# Reading a nanobody interface, swap by swap

A phenylalanine projects from a helix of the target, flanked by an isoleucine and lying one turn from a glutamate. The site around it combines greasy helix and strand surfaces with a run of charged side chains. The target is a surface-adhesin protein E-like domain-containing protein from Chromobacterium, and the binder is a nanobody.

Target sequence: MLRVIAFVLALFVSSAHASSWDFTYFNPDQGALFIDSDSIAETPEGTVKFWALCAPRFERGKPVEAYAYRQSLYEVHCKQRLLAMPLTVRFDVDGASSEQAFEEAQMEDIQPDTQEDFLWTYICKPQQRPEMAVAMRQGIQIFLLEQRRYVRELLAFQHGKGR

Starting nanobody: QVQLQESGGGLVQAGGSLRLSCTTSGFTSSNSPASWFRQAPGEEREFVGAITSDGGDTDYADSVKGRFTISRDNAKNTFYLQMNSLKTEDTAVYYCAKLDPRLFLRTGIGPLYWGQGTQVTVSS

Predicted starting complex, target first:
């Protein structure tokens, strides 16, 4: 049983430079997935750290979570196909953020056809990156504004349901 | 053919106001989010602001917040940039851009379609 210890980090994710959010994957059940190509860094231990952004889609008839997208720090081991997510930052429909850190995040096996598998493929198999990966960089702010509207409308519908 | 065309650029004194328009054509009936960018000589094109497909939400670069306002009239296939309290550093070619309406509902990816640009010059 893994112990998850959440910290409130004093660090604000604030960039003086615009991040380079490369599109990696879209799935109607999992949403859109992006990787910050400027954040990709090898560690001395031979793993790779990077930031990713998930703009989720929500299934009809299920509760809508109160965030519009999240940015998460990942660490992958390419040869062993292991991944950890020590930090996540959730952004609500108004752009306010909340952080959750996992002090003892463990490297876990990557299952096929999961978000983690697509992240691993993007990082560890750069020859398989989609041609469209860089095309969204200039459009990311437009996309995230629309994502916040999408979630805001789902939340409003959820509260107005029934009358 | 998909086309975006800016209008309303010109010369204006610092502290003045100017309104840019972007008329779109050739899109199928779907609305999509739209944006304004600008490019000063020798610099990269920079984001100015964006508006959602329904016009209900906007976002702006810090350098223009409180001075610039984006709006849209979907019945006229037009969106606007109202620029107030103009500064000499606002001098640039202004471009409108729009996400391909067929793609944004599916993936949030796809090319931006760009206008040809309109010059805005702010004199002191």
């Amino acid at each position: 049983m893994l112990r998850v210890i959440a910290f409130v980090l004093a660090l604000f994710v604030s960039s003086a430079h615009a991040s380079s959010w490369d599109f990696t994957y879209f799935n109607p059940d999992q949403g859109a997935l992006f990787i910050d190509s400027d954040s990709i860094a090898e560690t001395p231990e031979g793993t790779v750290k990077f930031w990713a952004l998930c703009a989720p889609r929500f299934e009809r008839g299920k509760p809508v979570e109160a965030y519009a997208y999240r940015q998460s720090l990942y660490e992958v081991h390419c040869k062993q196909r292991l991944l950890a997510m020590p930090l996540t930052v959730r952004f609500d429909v108004d752009g306010a953020s909340s952080e959750q850190a996992f002090e003892e995040a463990q490297m876990e096996d990557i299952q096929p056809d999961t978000q983690e598998d697509f992240l691993w493929t993007y990082i560890c198999k750069p020859q398989q990156r989609p041609e469209m990966a860089v095309a969204m960089r200039q459009g990311i702010q437009i996309f995230l504004l629309e994502q916040r509207r999408y979630v805001r409308e789902l939340l409003a519908f959820q509260h107005g349901k029934g009358r | 053919q998909v086309q975006l065309q800016e209008s309303g650029g010109g010369l204006v004194q610092a502290g003045g106001s100017l309104r840019l328009s972007c008329t779109t054509s050739g899109f199928t009936s779907s609305n999509s989010p739209a944006s304004w960018f600008r490019q000063a000589p020798g610099e990269e094109r920079e984001f100015v602001g964006a508006i959602t497909s329904d016009g209900g939400d906007t976002d702006y670069a810090d350098s223009v917040k409180g001075r610039f306002t984006i709006s849209r009239d979907n019945a006229k296939n037009t969106f606007y940039l109202q620029m107030n309290s103009l500064k000499t550093e606002d001098t640039a070619v202004y471009y409108c851009a729009k996400l391909d309406p067929r793609l944004f509902l599916r993936t949030g990816i796809g090319p931006l379609y760009w206008g040809q640009g309109t010059q805005v010059t702010v004199s002191s």

All structures and binding outcomes here are predictions, with no measurements behind them. Numbering is sequential along each chain and follows no antibody scheme.

At the start, the nanobody's first two binding loops, CDR1 and CDR2, lie along the target helix from I142 to E153. Its framework meets target Q138 and Q141, while its third loop, CDR3, reaches target M136 and the strand residues F23 and F26.

## Trial 1: F104Y

Problem: What does adding a hydroxyl to a CDR3 ring, F104Y, do?

Solution: Predicted binding is about the same, so F104 stays. Phenylalanine rests against target E146, while tyrosine meets both E146 and F143 without a clear benefit.

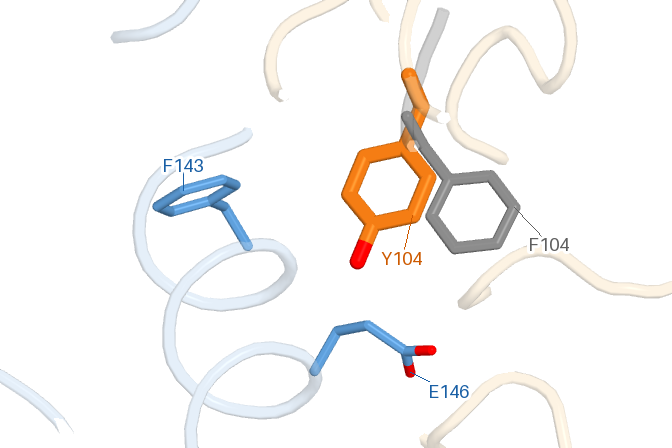
F104Y beside target F143 and E146, with the old side chain gray, the new one orange and target residues blue. Here and below, any dashes link polar atoms that lie close in one sampled model; the text follows the consensus of the predictions, so the two can differ.

## Trial 2: L105W

Problem: L105W puts a broad indole ring into CDR3. How does the design fare?

Solution: It is predicted to bind better and becomes the best design so far. Leucine has no steady partner, whereas tryptophan lies against target loop residue R57. Indoles pair well with arginine's flat, charged end, which may outweigh the contact lost between binder T52 and target E146.

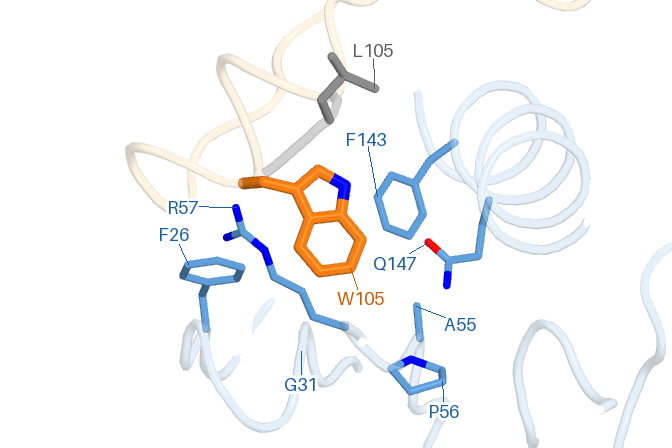
L105W among target F26, G31, R57 and F143, with the old binder laid onto the new pose.

## Trial 3: F104L

Problem: What happens when F104L trades an aromatic ring for a branched chain?

Solution: The variant is predicted to bind worse and is dropped. In the best design so far, binder F104 touches target F143; leucine touches target F23 instead. Since tyrosine is tolerated here, the position seems to prefer a ring.

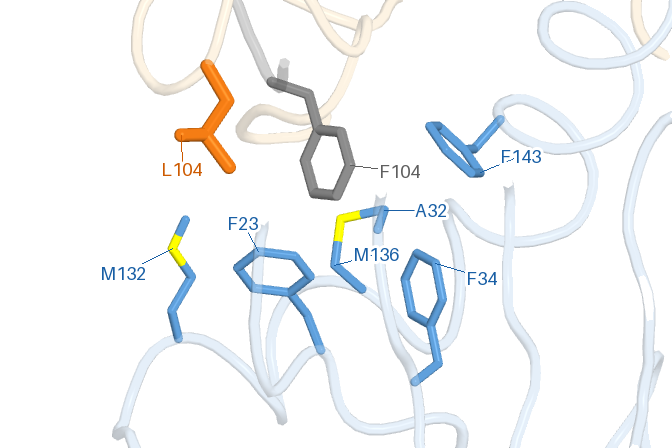
F104L with target F23, A32, F34, M132, M136 and F143.

## Trial 4: P101I

Problem: How does CDR3 respond when P101I replaces a rigid proline with isoleucine?

Solution: Better binding is predicted, and the swap is carried forward. Proline makes no lasting contact, but isoleucine settles against target F143 and E146. It probably helps by covering the ring and the carbon stem of the glutamate.

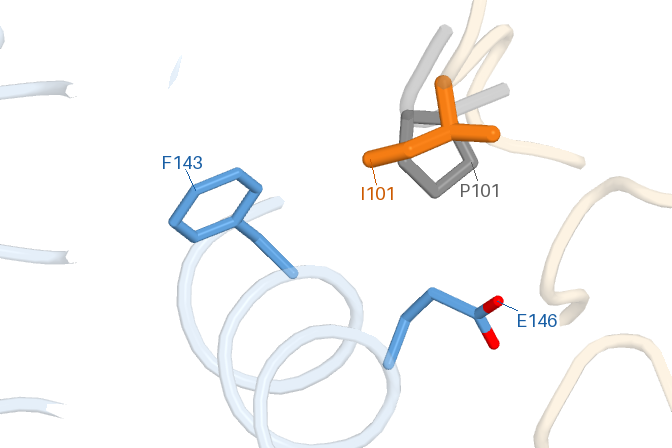
P101I beside target F143 and E146.

## Trial 5: G110P

Problem: G110P stiffens a flexible point late in CDR3. Does that matter?

Solution: Predicted binding hardly moves, and the swap is not kept. Glycine grazes target M136 and proline meets it more fully, but binder F104 loses its own contact with that methionine. The two effects may cancel.

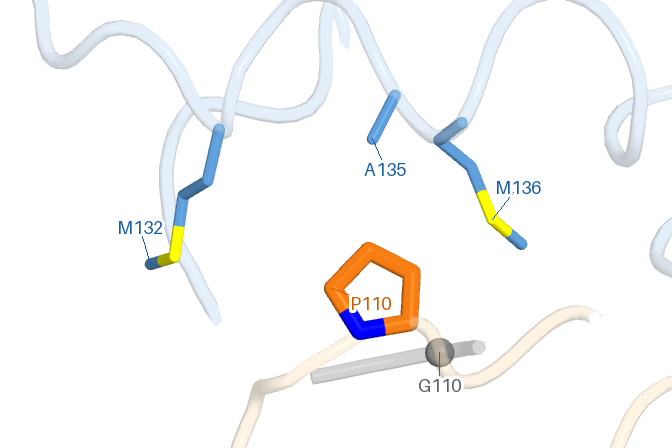
G110P near target M132, A135 and M136.

## Trial 6: D57M

Problem: What follows when D57M makes a charged CDR2 residue hydrophobic?

Solution: This design is predicted to bind far worse, so D57 stays. Aspartate touches target L145 and forms a salt bridge with R152, while methionine holds neither. The nanobody shifts, gaining a bridge from its D54 to target R149 but losing contacts at target Q141, I142 and L145. The original charge pair may hold the pose in register.

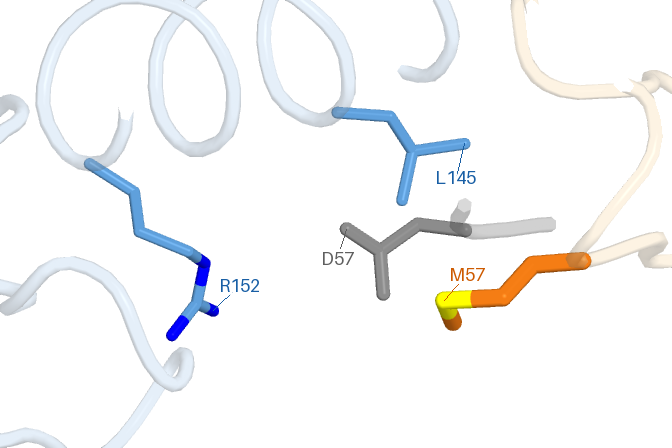
D57M with target L145 and R152.

## Trial 7: L99F and F104L

Problem: Together, L99F and F104L move a ring from one CDR3 position to another. What is the net effect?

Solution: The pair is predicted to bind worse and is set aside. F99 retains leucine's contacts with target M136 and F143 and adds G139 and I142, while position 104 loses target A32. F104L is unfavorable alone and could explain the decline, leaving the effect of L99F unknown.

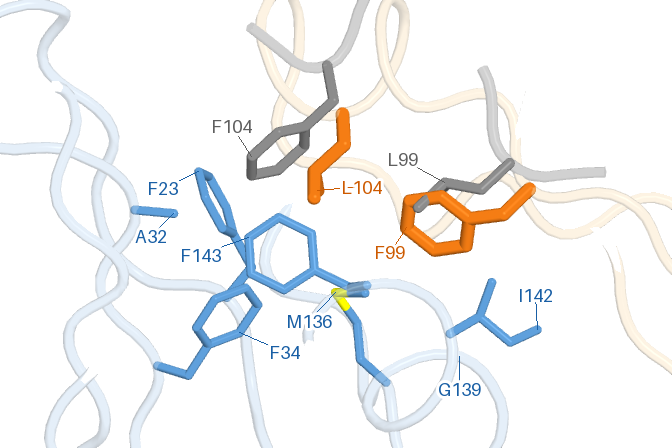
L99F and F104L amid target F23, A32, M136, G139, I142 and F143.

## Trial 8: T107A

Problem: How much changes when T107A trims a CDR3 threonine to alanine?

Solution: The prediction is essentially unchanged, and T107 remains. Threonine only brushes target F26 in the best design so far, and alanine has no steady contact, so there appears to be little to lose.

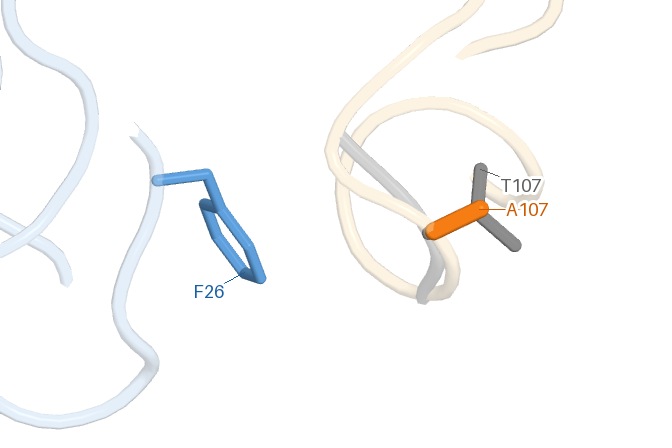
T107A near target F26.

## Trial 9: D57Y

Problem: D57Y offers CDR2 a large ring with a polar tip. How does it compare with aspartate?

Solution: Far worse binding is predicted, and the swap is discarded. The bridge to target R152 disappears, and tyrosine merely skims L145. As the pose shifts, binder R102 pairs with target E153, but binder S35, F47 and T52 lose helix contacts. Both uncharged replacements fare badly, suggesting a need for aspartate's charge, its compactness or both.

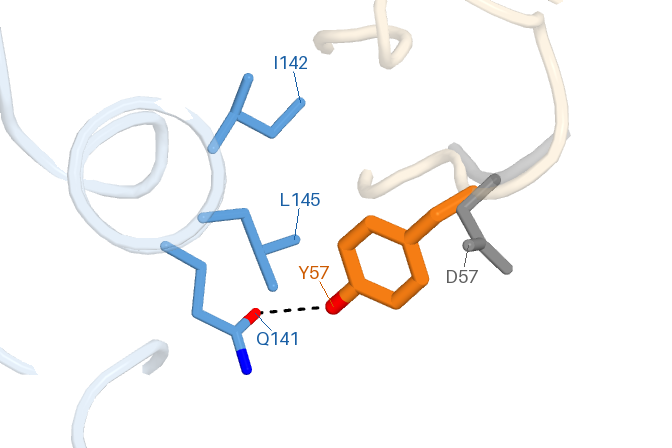
D57Y with target Q141, I142 and L145, the old binder laid onto the new pose.

## Trial 10: G110P and P111T

Problem: What if G110P and P111T move a CDR3 proline one place earlier, leaving threonine behind?

Solution: The result is predicted to bind better, and both swaps enter the best design so far. Where glycine only grazes target M136, P110 nestles against F23, A135 and M136. Position 111 has no steady target contact before or after. Because G110P alone makes little difference, P111T may free the backbone to seat its neighbor, though it is never tested by itself.

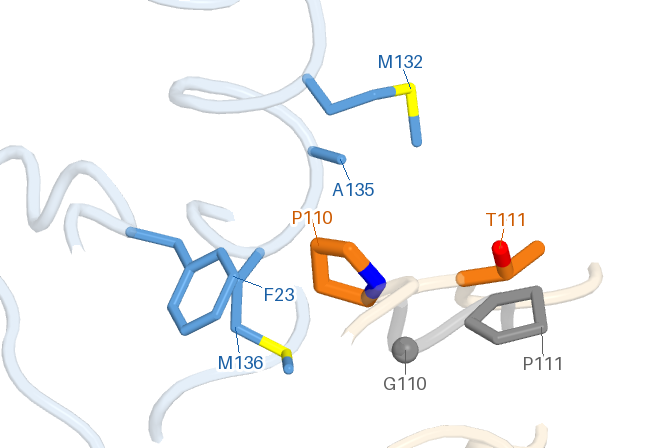
G110P and P111T with target F23, M132, A135 and M136.

## Trial 11: L99M

Problem: L99M gives CDR3 a longer, more flexible hydrophobic chain. What comes of it?

Solution: The two designs are about level in predicted binding, so leucine stays. Methionine keeps target M136 and F143 and also reaches G139 and I142. Touching more residues need not mean fitting better.

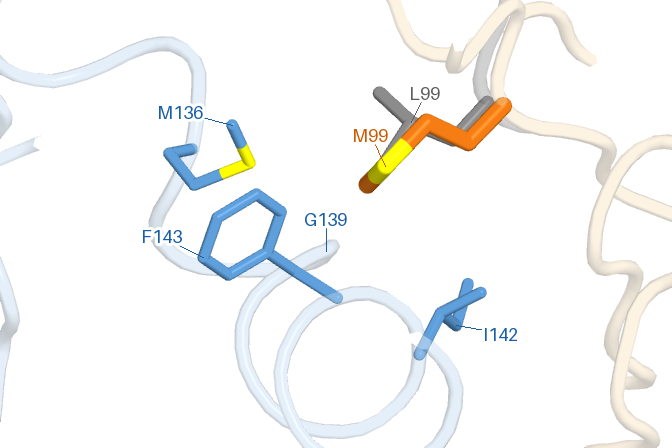
L99M among target M136, G139, I142 and F143.

## Trial 12: T52L and T107S

Problem: One threonine grows in CDR2, T52L, while another shrinks in CDR3, T107S. Where does that leave the design?

Solution: It is predicted to bind far worse, and neither swap survives. Position 52 still meets target L145 and R149, and position 107 still brushes F26. Target I142 exchanges binder A50 for F37, but these contacts hardly explain so large a drop. The tolerance of T107A points suspicion at the bulkier L52 without proving it responsible.

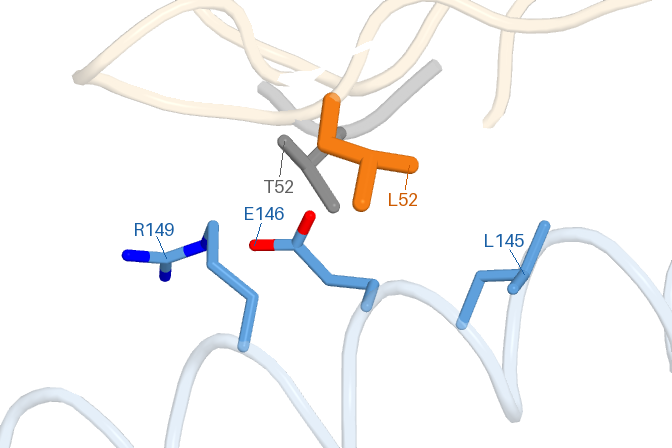
T52L beside target L145, E146 and R149.

## Trial 13: P110W

Problem: What does the largest side chain do in place of the CDR3 proline, P110W?

Solution: Predicted binding is much the same, and P110 stays. Proline contacts target F23, A135 and M136. Tryptophan spreads over target F34, M136, G139, I140 and F143 and hydrogen-bonds to the A135 backbone. Binder D57 gains a bridge to target R148, while binder L99 loses M136. Giving up existing contacts and proline's rigidity may offset the gains.

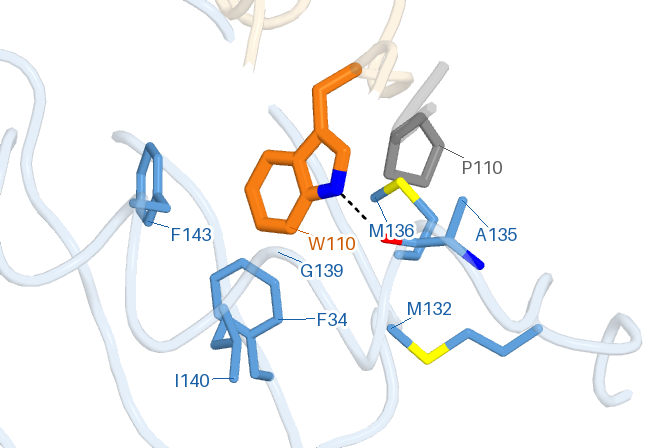
P110W among target F34, A135, M136, G139, I140 and F143.

## Trial 14: R106L

Problem: R106L removes a positive charge from CDR3. What is the consequence?

Solution: No real change in binding is predicted, so R106 is retained. Neither side chain steadily touches the target, which probably explains why such different chemistries are tolerated.

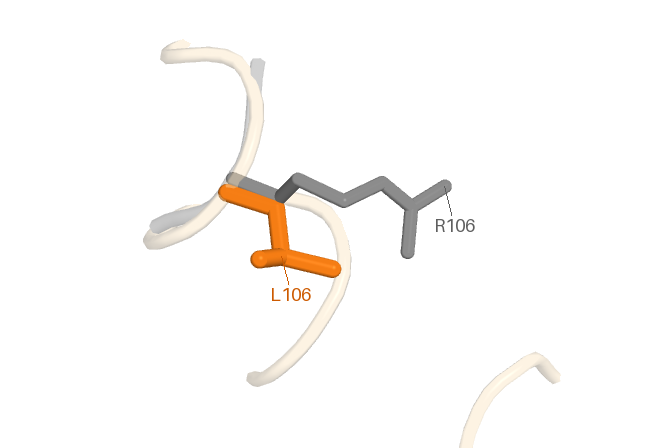
R106L, with no target residue close enough to be drawn.

## Trial 15: P33Y

Problem: How does the design fare when P33Y exchanges a CDR1 proline for tyrosine?

Solution: The tyrosine variant is predicted to bind far worse and is rejected. Proline fits against target I142 and E146. Tyrosine leaves I142 and lies along L145, E146 and R149, with a backbone hydrogen bond to E146. Despite some gains elsewhere, binder A50 loses target I142, binder T52 loses L145, and binder S53 loses its backbone bond to E146. The large ring seems to crowd CDR2 out of place.

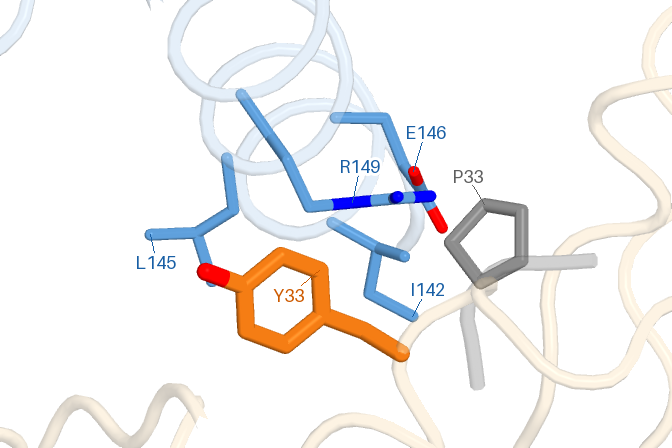
P33Y with target I142, L145, E146 and R149.

## Trial 16: L112I

Problem: L112I moves a side-chain branch near the end of CDR3. Does the shape count?

Solution: Predicted binding holds about steady, and leucine is kept. Contact passes from target Q138 to neighboring G139, apparently an even trade.

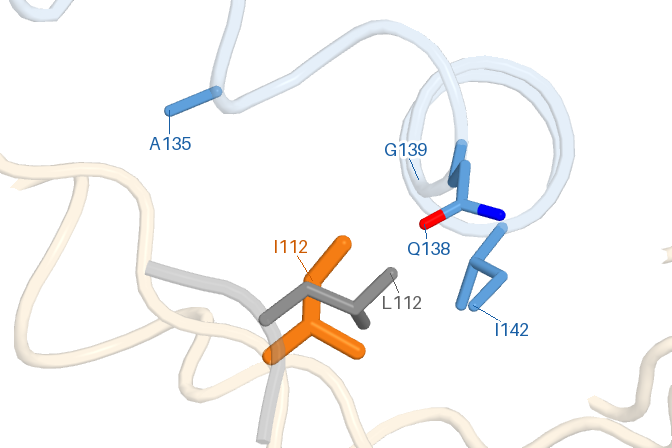
L112I near target A135, Q138, G139 and I142.

## Trial 17: L112E

Problem: And what if L112E puts a negative charge at that position?

Solution: With glutamate the nanobody is predicted to bind worse, so L112 stays. Both residues touch target Q138, and binder D57 even gains contact with target L145. The likely cost is partly burying a charge with no opposite charge to meet it, which leucine and isoleucine both avoid.

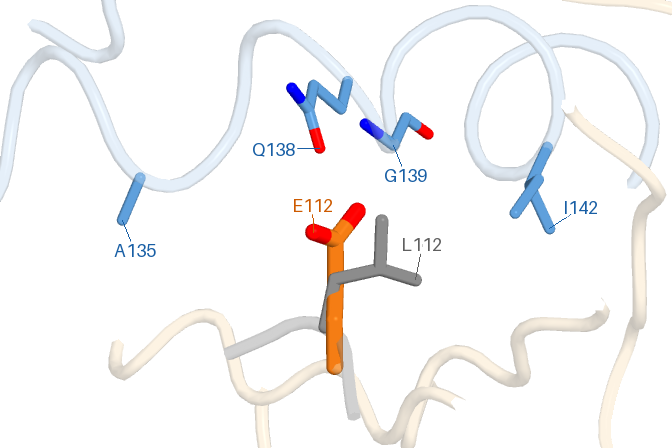
L112E near target A135, Q138, G139 and I142.

## Trial 18: S35R and L99V

Problem: S35R brings a long, charged chain into CDR1, while L99V shortens one in CDR3. What results?

Solution: The combination is predicted to bind far worse and is not adopted. Beforehand, binder S35 sits against target I142, and binder L99 against M136 and F143. Afterward the nanobody cannot be placed reliably, so its contacts are unknown. Arginine may be too large and polar beside I142, but the two swaps cannot be separated.

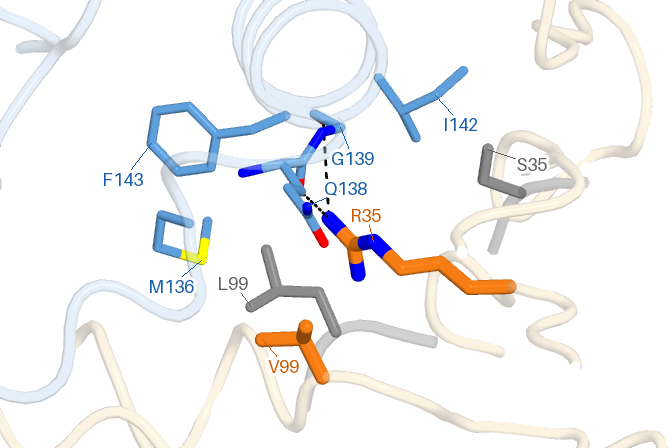
S35R and L99V with target M136, Q138, G139, I142 and F143.

## What this target wants

The best design overall comes from trial 10 and carries P101I, L105W, G110P and P111T. It is predicted to bind far better than the start, with a confidently modelled interface.

Final nanobody: QVQLQESGGGLVQAGGSLRLSCTTSGFTSSNSPASWFRQAPGEEREFVGAITSDGGDTDYADSVKGRFTISRDNAKNTFYLQMNSLKTEDTAVYYCAKLDIRLFWRTGIPTLYWGQGTQVTVSS

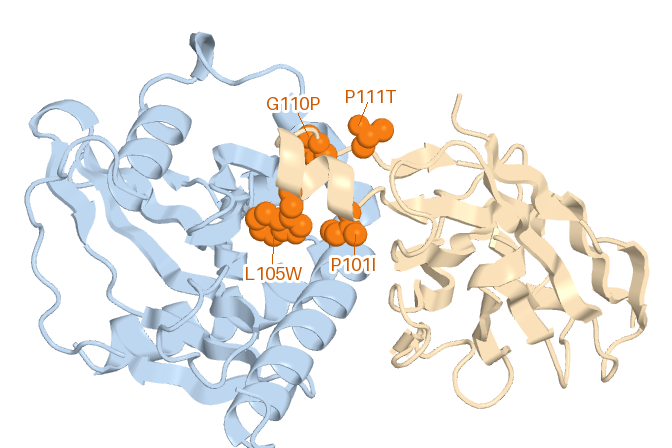
The final complex, with the target pale blue, the binder pale orange and side chains that differ from the start as orange spheres.

The predictions favor a hydrophobic CDR3 gathered around target F143, which binder L99, I101, F104 and W105 all touch. They prefer isoleucine over proline at 101, an aromatic ring at 104, and tryptophan at 105 to reach target F26 and R57. Binder P110, paired with T111, covers target F23, A135 and M136, while position 112 suits an uncharged, branched chain.

Along the helix, the predictions favor compact binder residues: P33, S35 and A50 around target I142, and probably T52 against L145 and R149. Binder S53 supplies hydrogen bonds to target E146 and R149, and binder D57 supplies the negative charge facing R152.

They disfavor removing that charge, adding bulk at 33, replacing the ring at 104 with leucine, or putting an acid at 112. Larger residues at 35 and 52 are suspect too, although tested only in paired swaps. Positions 106 and 107 appear forgiving. Throughout, new contacts seem to help predicted binding only when the rest of the interface stays well seated.